Scientist: An arginine sits amid a run of leucines and alanines on this target, the YfgM family protein from Erwinia amylovora. We have a 78-residue minibinder to set against that surface.

The target sequence is QDSGSREVSAAYQQVTTALDASKPASIAAAAKIASENSNTYGALASLDVAKRYIDNNQLDKAAEQLQSGLKNTQDANLQAVLNLSLARIHLQQKLPDAVLKTM

The starting binder is MSEEVKKFLEELGEALPGLDGLSQFPKPSPEAIKEAEKALEKLEKIAEKYKGKLPEETEKLAKNVKGAKNVVKKLASQ

Predicted complex (target, then binder):
């Protein structure tokens, strides 16, 4: 039982480490950083968070994160990048009406 | 959904993934920036190709491509 508990803990650490492989923040921590920043950095961080959700096959959460990023910026150029990325996710979700609305 | 819309969406699906590297935090690599530039050029051509048949959709796409090109240009100069 103790070795089974250690194996589960090690597996959680491996998942956490893989999610942090490029940076110290986890998906949840990165999402908080993105949501708390209403500037260029926050908008671009939303793209990274969305990518991590996509890699975990959580397309709905990825779309939600990009929509939050759109609310966090008034820069039309950043909004354009977020819109194209959201359209990309909607295509993967097989939601053609959402793609046409977002572009 | 019309055949033109289906073709439009198919071409978008082929081009949009070229933008995936822009998600690299905190900054996209030079290679990711190059791929994004290529993808935006493809998207611009798609907007022009379907302008006559899908004017509202291509107008939105063209505006977003223009804005995204400005962001990518800034990233490339850093």
């Amino acid at each position: 039982q103790d070795s089974g508990s250690r194996e589960v803990s090690a597996a959680y650490q491996q998942v956490t480490t893989a999610l942090d492989a490029s940076k110290p923040a986890s998906i949840a921590a990165a999402a908080k950083i993105a949501s708390e920043n209403s500037n260029t950095y926050g908008a671009l961080a939303s793209l990274d968070v969305a990518k991590r959700y996509i890699d975990n096959n959580q397309l709905d959460k990825a779309a939600e994160q990009l929509q939050s990023g759109l609310k966090n910026t008034q820069d039309a150029n950043l909004q354009a990048v977020l819109n194209l990325s959201l359209a990309r996710i909607h295509l993967q979700q097989k939601l053609p009406d959402a793609v046409l609305k977002t572009m | 959904m019309s055949e033109e819309v289906k073709k439009f969406l198919e071409e978008l699906g082929e081009a949009l993934p070229g933008l995936d590297g822009l998600s690299q935090f905190p900054k996209p690599s030079p290679e990711a920036i190059k791929e994004a530039e290529k993808a935006l050029e493809k998207l611009e051509k798609i907007a022009e190709k379907y302008k006559g048949k899908l004017p509202e959709e291509t107008e939105k796409l063209a505006k977003n491509v223009k804005g995204a090109k400005n962001v990518v240009k800034k990233l490339a100069s850093q």

How do they meet?

Colleague: The structures are models, and every change in binding is a prediction rather than a measurement. The binder's first helix runs along target Leu84, Arg88, Leu91 and Pro96, with binder Asp20 forming a salt bridge to that arginine. Its third helix stretches from target Met103 to Asn77, and a loop reaches target Asp48. Mutations are always in the binder, and the partners I name for them are the target's. Each trial is compared with the baseline, the best design so far.

Scientist: What does p.Lys60Tyr + p.Gly67Ala do?

Colleague: Lys60 rests on Met103, while Gly67 grazes Asn77 and Ala80. Predicted binding is weaker. Tyr60 keeps the same partner and Ala67 meets Asn77, but binder Leu9 loses Leu100 and binder Ala68 loses Val81. The added bulk may shift the helices slightly.

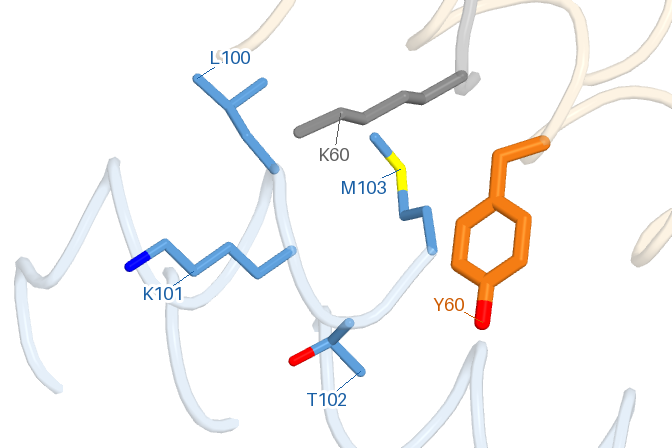
The p.Lys60Tyr site beside target Leu100 and Met103, with the old side chain gray, the new one orange and target residues blue. These views use one predicted model apiece and draw its polar contacts as dashes; the discussion ignores those that don't recur across predictions.

Scientist: And p.Phe25Ile + p.Lys60Phe + p.Val71Ile?

Colleague: Loop residue Phe25 lies against Asp48, Lys60 against Met103, and Val71 against Asn77, Leu78 and Val81. The combination is expected to hurt. Ile25 adds Thr16, Phe60 adds Thr102, and Ile71 finds nothing new. Binder Asn64 loses its hydrogen bond to the Met103 backbone, so the extra hydrophobic contact may come at a cost in fit.

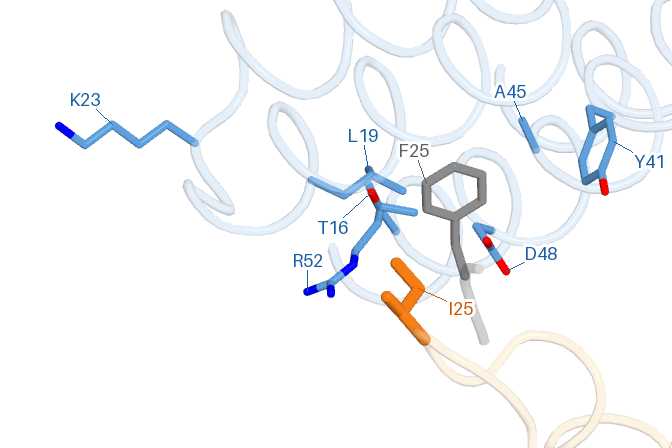
The p.Phe25Ile site with target Thr16, Tyr41, Ala45 and Asp48.

Scientist: How about p.Leu9Phe + p.Leu12Ile + p.Gly67Ser?

Colleague: Leu9 nestles among Leu91, Pro96, Val99 and Leu100. Leu12 touches Met103, and Gly67 only skims the target. Binding is predicted to weaken. Phe9 keeps leucine's partners, Ile12 trades Met103 for Leu91, and Ser67 meets Asn77. Binder Phe8 also leaves Leu100, suggesting that these differently shaped hydrophobic side chains seat the first helix less well.

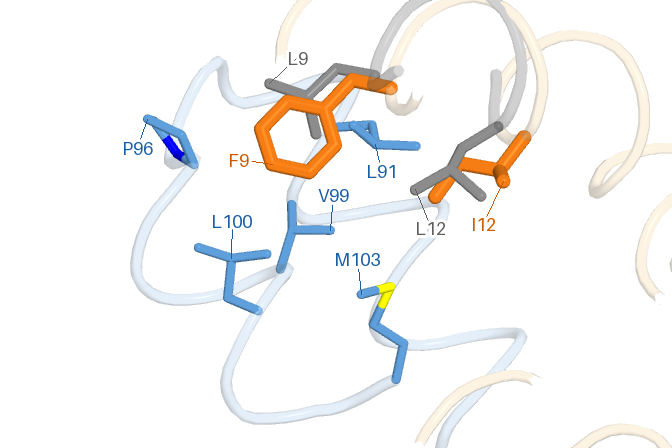
The mutations p.Leu9Phe + p.Leu12Ile near target Leu91, Pro96, Leu100 and Met103.

Scientist: What happens with p.Leu61Val + p.Gly67Thr?

Colleague: Both are in the third helix, Leu61 on Met103 and Gly67 just brushing Asn77 and Ala80. Predicted binding is much weaker. Val61 retains Met103 and Thr67 presses on both its neighbors, while binder Asn64 loses Ala80 and its hydrogen bond to Asn83. Side chains at 67 may wedge the surfaces apart, and valine and threonine both branch near the backbone, which helices disfavor.

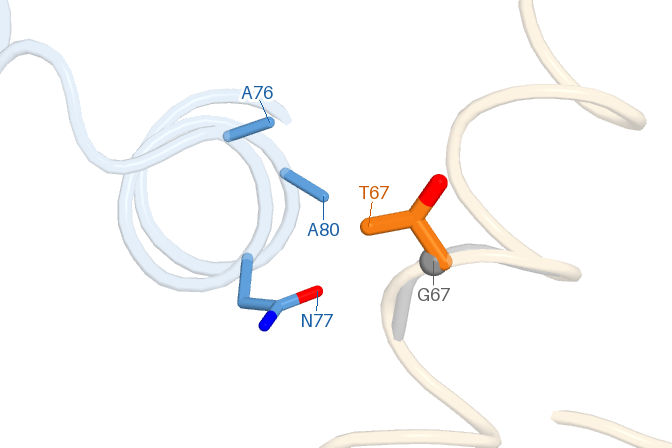
The p.Gly67Thr site by target Asn77 and Ala80, with the old binder laid onto the new pose.

Scientist: Take p.Phe25Lys + p.Glu57Lys.

Colleague: Phe25 contacts Asp48, and Glu57, in the third helix, hardly reaches Leu100 and Met103. The pair is expected to hurt. Lys25 stays by Asp48 without forming a salt bridge, Lys57 leans on Leu100, and binder Pro17 slips off Arg88. The loop plausibly gives up an aromatic ring without gaining a charge pair.

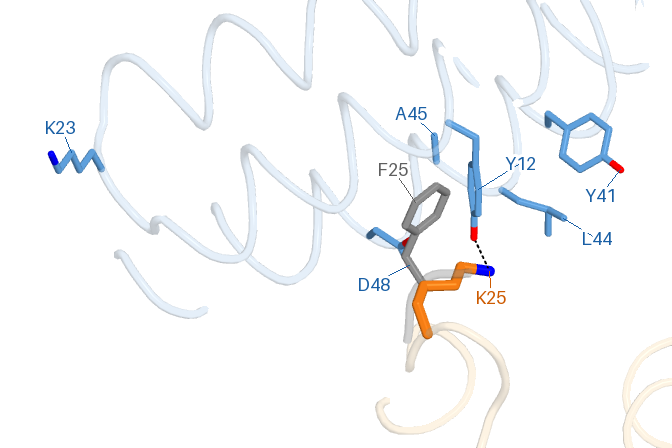
The p.Phe25Lys site with target Tyr41, Leu44, Ala45 and Asp48.

Scientist: What about p.Leu16Asp + p.Ala68Ile?

Colleague: Leu16, in the first helix, covers Leu84, Ala87 and Arg88, and Ala68 sits on Val81. Here predicted binding falls sharply. Asp16 makes a salt bridge with Arg88 but abandons the other two. Ile68 spreads onto Ala80 and Leu84, while binder Val71 loses Leu78. Placing a charge on a hydrophobic patch probably costs more than the bridge returns.

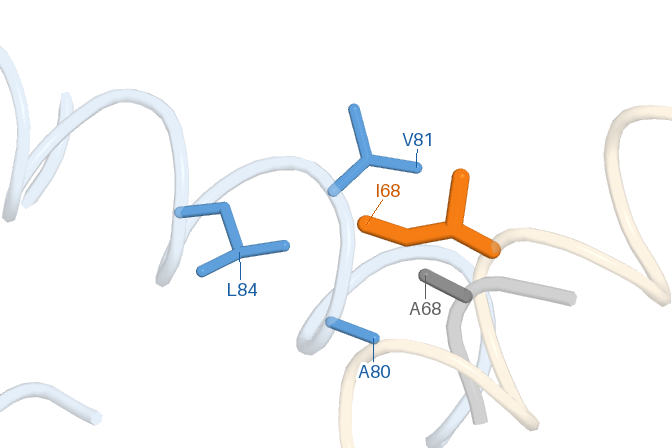
The p.Ala68Ile site facing target Ala80, Val81 and Leu84.

Scientist: Where does p.Leu9Trp + p.Gly13Lys + p.Leu61Phe lead?

Colleague: Leu9 occupies the patch around Pro96, Gly13 grazes Leu91, and Leu61 rests on Met103. The models give weaker binding. Trp9 holds only Leu91 and Pro96, Lys13 adds little, and Phe61 moves to Leu84, which binder Leu16 loses. The big rings seem to displace existing packing.

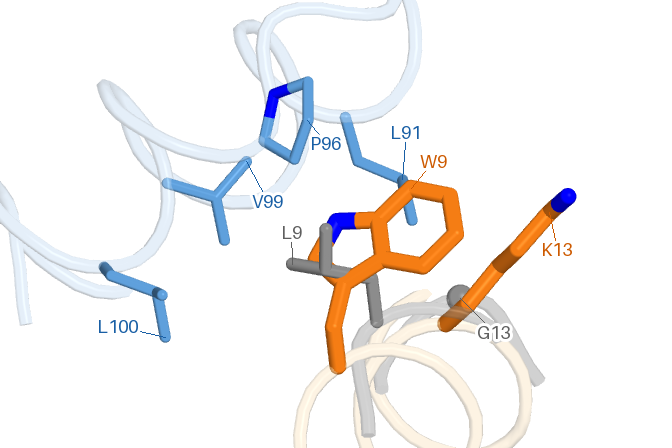
The mutations p.Leu9Trp + p.Gly13Lys near target Leu91, Pro96, Val99 and Leu100.

Scientist: And p.Leu9Val + p.Leu12Arg?

Colleague: Between them, these leucines cover Leu91, Pro96, Val99, Leu100 and Met103. Replacing them is expected to hurt badly. Val9 reaches only Leu91, and Arg12 merely brushes Ala87. A shorter side chain beside a charged one likely leaves much of this hydrophobic surface uncovered.

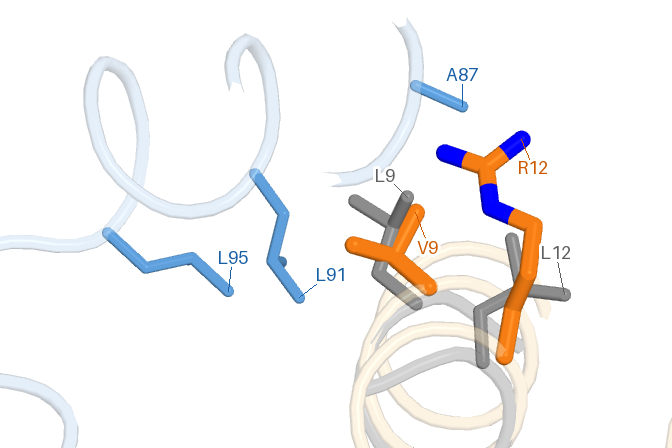
The mutations p.Leu9Val + p.Leu12Arg near target Ala87, Leu91 and Leu95, with the old binder laid onto the new pose.

Scientist: How does p.Leu40Arg + p.Asn64His fare?

Colleague: Leu40, in the second helix, scarcely touches Leu84. Asn64 lies on Ala80 and Leu84 and hydrogen-bonds to Asn83 and the Met103 backbone. Predicted binding is weaker. His64 touches all four but replaces those bonds with one to the Thr102 backbone, and Arg40 finds no lasting partner. A polar ring may fit poorly here, or losing Leu40 may disturb the binder's own packing.

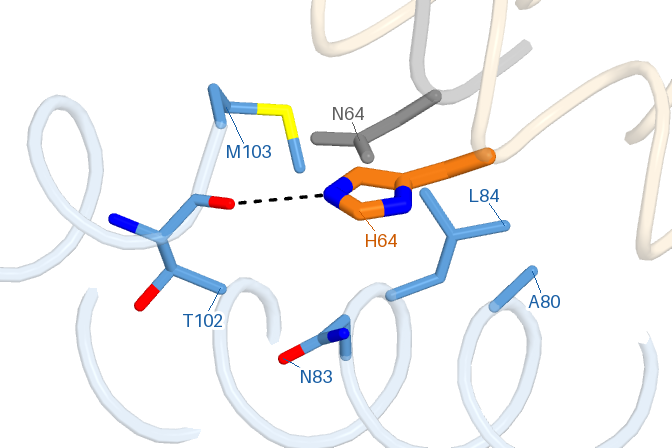
The p.Asn64His site among target Ala80, Asn83, Leu84, Thr102 and Met103.

Scientist: What of p.Phe8Leu + p.Ser23Pro?

Colleague: Phe8 spans Leu100 and Met103, and Ser23 touches Leu47 from the end of the first helix. Predicted binding is essentially unchanged, so the baseline stays. Leu8 keeps only Met103, while Pro23 adds Asp48. New hydrogen bonds to the target backbone appear from binder Lys60 and Leu61, but binder Leu9 loses Leu91. Gains and losses may cancel.

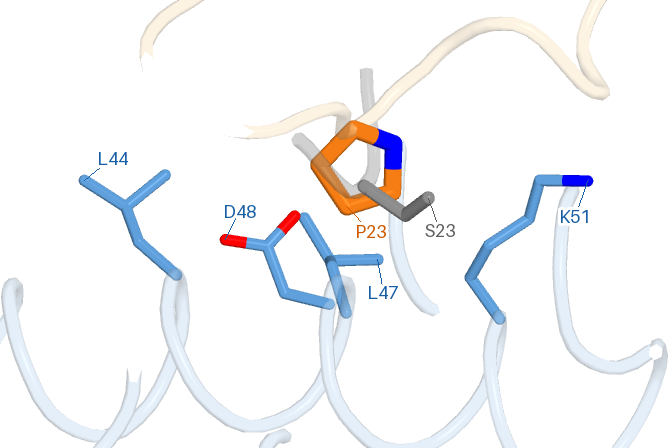
The p.Ser23Pro site beside target Leu44, Leu47, Asp48 and Lys51.

Scientist: Consider p.Leu9Gly + p.Glu57Tyr.

Colleague: Leu9 has its hydrophobic cluster around Pro96, whereas Glu57 only skirts Leu100 and Met103. This trial is expected to hurt. Gly9 makes no stable contact, and Tyr57 settles on Leu100. That probably cannot repay an emptied patch and a helix made more flexible by glycine.

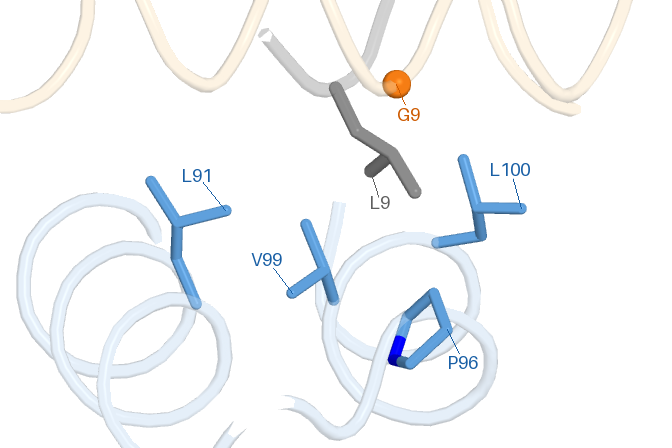
The p.Leu9Gly site facing target Leu91, Pro96, Val99 and Leu100.

Scientist: And p.Lys60Leu + p.Ala68Ile?

Colleague: Lys60 lies on Met103 and Ala68 on Val81. Binding comes out weaker in the prediction. Leu60 keeps Met103, and Ile68 again adds Ala80 and Leu84. As in the earlier Ile68 trial, binder Val71 loses Leu78 and binder Asn64 loses its bond to Asn83. The repetition suggests that isoleucine props the third helix away from the target.

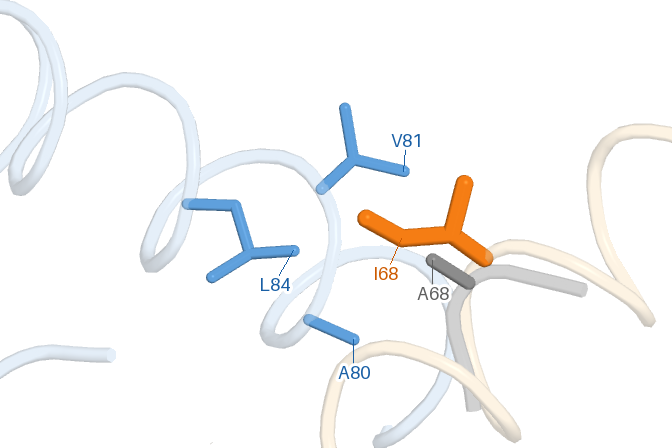
The p.Ala68Ile site with target Ala80, Val81 and Leu84.

Scientist: What comes of p.Leu9Val + p.Lys60Glu?

Colleague: Leu9 reaches from Leu91 to Leu100, and Lys60 adjoins Met103. Predicted binding weakens. Val9 holds Pro96 and Leu100 but loses Leu91 and Val99, so valine again looks too short to span the patch. Glu60 still touches Met103, and the contacts don't reveal what the charge reversal contributes.

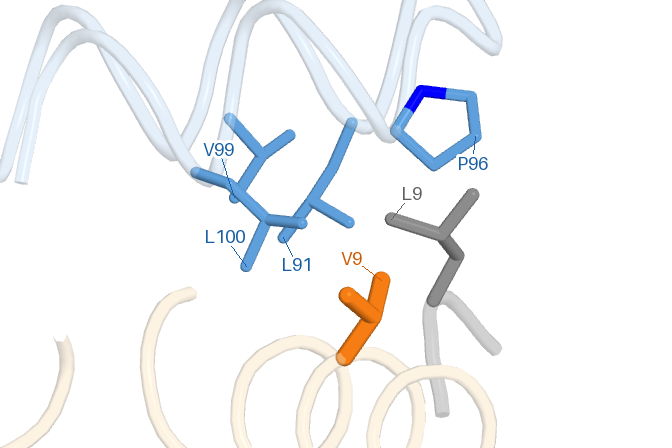
The p.Leu9Val site with target Leu91, Pro96, Val99 and Leu100.

Scientist: How about p.Ser23Ala + p.Asn64Leu?

Colleague: Ser23 touches Leu47. Asn64 sits over Ala80 and Leu84, with its hydrogen bonds to Asn83 and the Met103 backbone. Predicted binding is stronger, and this becomes the baseline. Leu64 packs against all four, Ala23 adds Lys51, and binder Lys60 now bonds to the Met103 backbone. Leucine may suit this largely nonpolar hollow better than asparagine or histidine, though Ala23 could share the credit. Binder Ala68 loses Val81 here too, so that loss alone is a poor explanation for earlier setbacks.

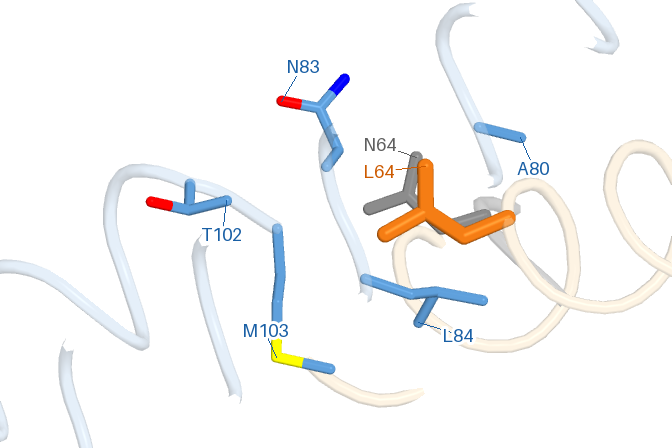
The p.Asn64Leu site among target Ala80, Asn83, Leu84 and Met103.

Scientist: From there, what does p.Leu9Tyr + p.Leu22Ala + p.Phe25Tyr do?

Colleague: Leu9 has its usual partners, and Leu22 grazes Val81. In this baseline, Phe25 lies among Tyr12, Thr16, Leu44, Ala45 and Asp48. Predicted binding is far weaker. Tyr9 preserves leucine's contacts, but Ala22 loses touch and Tyr25 retains only Tyr12. The ring's added hydroxyl may be hard to accommodate there, and binder Lys60 also loses its bond to Met103.

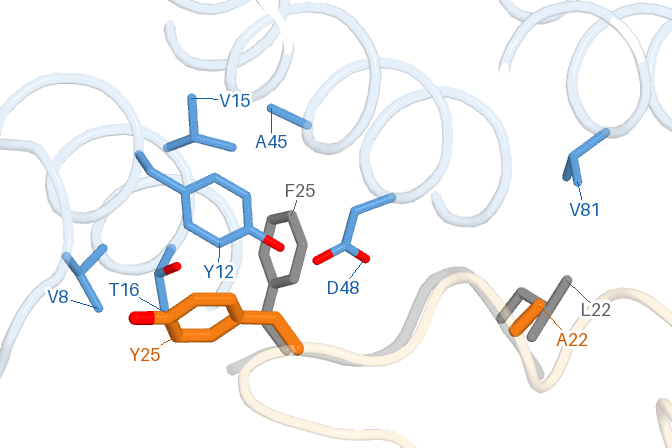
The mutations p.Phe25Tyr + p.Leu22Ala near target Tyr12, Thr16, Asp48 and Val81.

Scientist: And p.Pro17Lys + p.Asn70Asp?

Colleague: Pro17, within the first helix, now only brushes Arg88. Asn70, in the third, hydrogen-bonds to Asn77. The pair is expected to help, and both carry forward. Lys17 lies along Arg88, Asp70 keeps the hydrogen bond, and binder Leu12 gains Leu91 as binder Leu9 loses Leu100. Removing proline may steady the helix, and a charged acceptor may bond more firmly, but the trial cannot separate these effects.

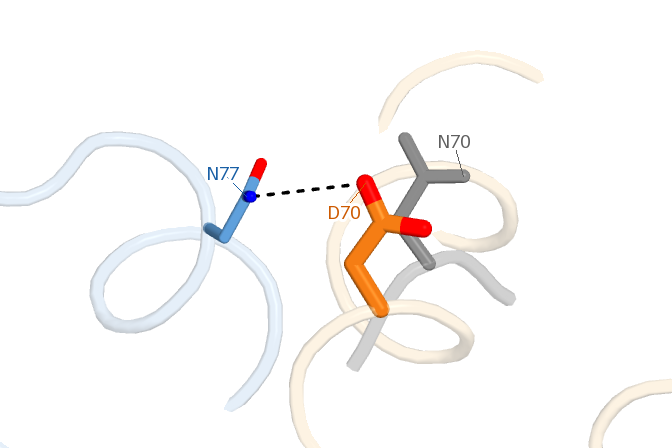
The p.Asn70Asp site beside target Asn77.

Scientist: What about p.Pro26Phe + p.Val71Ile?

Colleague: Pro26, in the loop, skims Ser22, Tyr41 and Leu44, while Val71 covers Asn77, Leu78 and Val81. The prediction is for weaker binding. Phe26 only grazes Tyr41, Ile71 again gains no partner, and binder Phe25 loses the target's Pro24. Proline's rigidity may help position the neighboring ring.

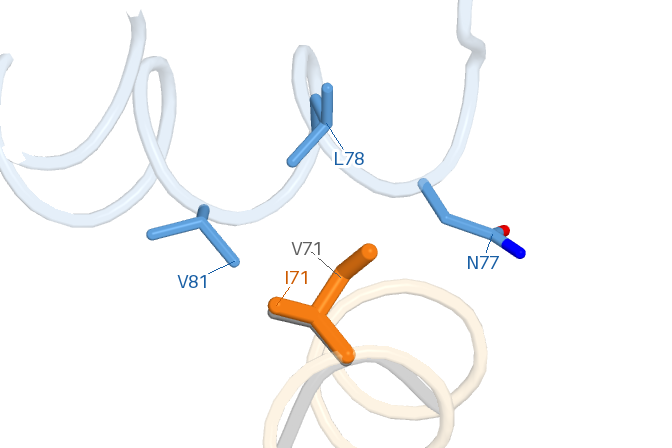
The p.Val71Ile site facing target Asn77, Leu78 and Val81.

Scientist: Take p.Val5Thr + p.Lys34Ala + p.Glu57Asn.

Colleague: Val5, early in the first helix, hardly touches Leu100. Lys34, in the second, has no regular partner, and Glu57 remains at the fringe of Leu100 and Met103. Predicted binding strengthens, and all three enter the baseline. Asn57 packs against Met103 and hydrogen-bonds to the backbones of Leu100 and Met103, which neither lysine nor tyrosine does there. Thr5 meets Leu100, binder Leu9 regains it, and Ala34 stays clear of the target. The new bonds are a plausible cause, though not an isolated one.

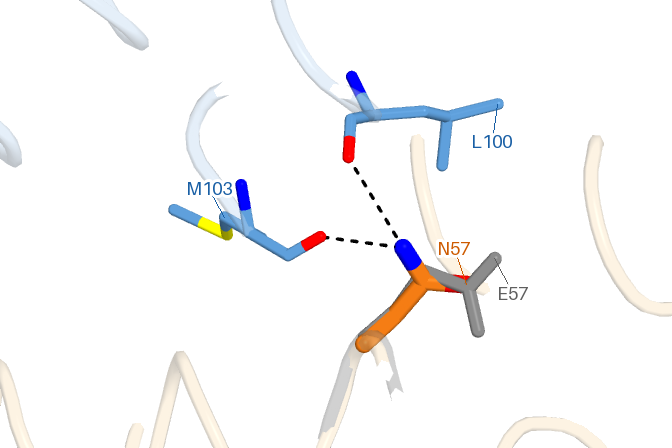
The p.Glu57Asn site beside target Leu100 and Met103.

Scientist: And p.Leu16His + p.Leu64Val + p.Val71Ala?

Colleague: Leu16 covers Leu84, Ala87 and Arg88. Leu64 lies among Ala80, Asn83, Leu84 and Met103, and Val71 on Asn77, Leu78 and Val81. Together the mutations are expected to hurt severely. The models yield no reliable arrangement of the complex, so new contacts can't be assigned. Making one hydrophobic anchor polar while shrinking two others probably removes too much support.

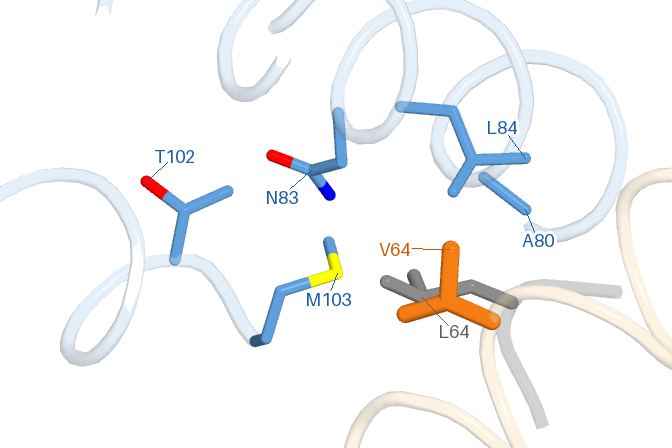
The p.Leu64Val site with target Ala80, Asn83, Leu84 and Met103, in an uncertain pose.

Scientist: Which design comes out best overall?

Colleague: The one carrying p.Val5Thr + p.Pro17Lys + p.Ser23Ala + p.Lys34Ala + p.Glu57Asn + p.Asn64Leu + p.Asn70Asp. Its predicted binding is much stronger than the starting binder's, and its interface is modelled with confidence.

Its sequence is MSEETKKFLEELGEALKGLDGLAQFPKPSPEAIAEAEKALEKLEKIAEKYKGKLPENTEKLAKLVKGAKDVVKKLASQ

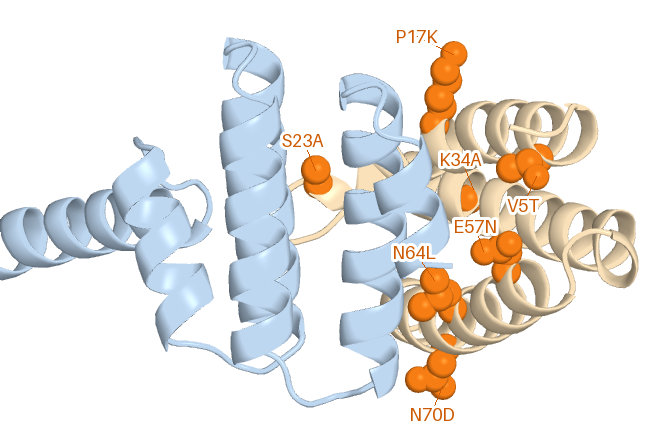
The whole final complex, with the target pale blue, the binder pale orange and side chains that differ from the start as orange spheres.

Scientist: So what does this target want from a binder?

Colleague: Every trial combines mutations, so single preferences are inferences. The predictions favor a hydrophobic core of leucines: binder position 9 on target Leu91, Pro96, Val99 and Leu100, position 16 on Leu84 and Ala87, position 64 between Ala80 and Met103, and positions 12 and 61 on Met103. Binder Val71 covers target Leu78 and Val81, and binder Phe25 anchors the loop near Leu44 and Ala45, with a small alanine at 23 by Leu47.

Around that core, they favor polar groups with definite partners: binder Asp20 with target Arg88, Asp70 with Asn77, and Asn57 with the backbone of Leu100 and Met103. They also favor keeping binder Lys60 and Pro26, and a helix-friendly residue such as lysine at 17. They disfavor charged or polar side chains at binder positions 12 and 16, shrinking the anchors or enlarging Leu9 to an aromatic, and adding bulk at 67, 68 or 71, where the third helix already lies close to the target.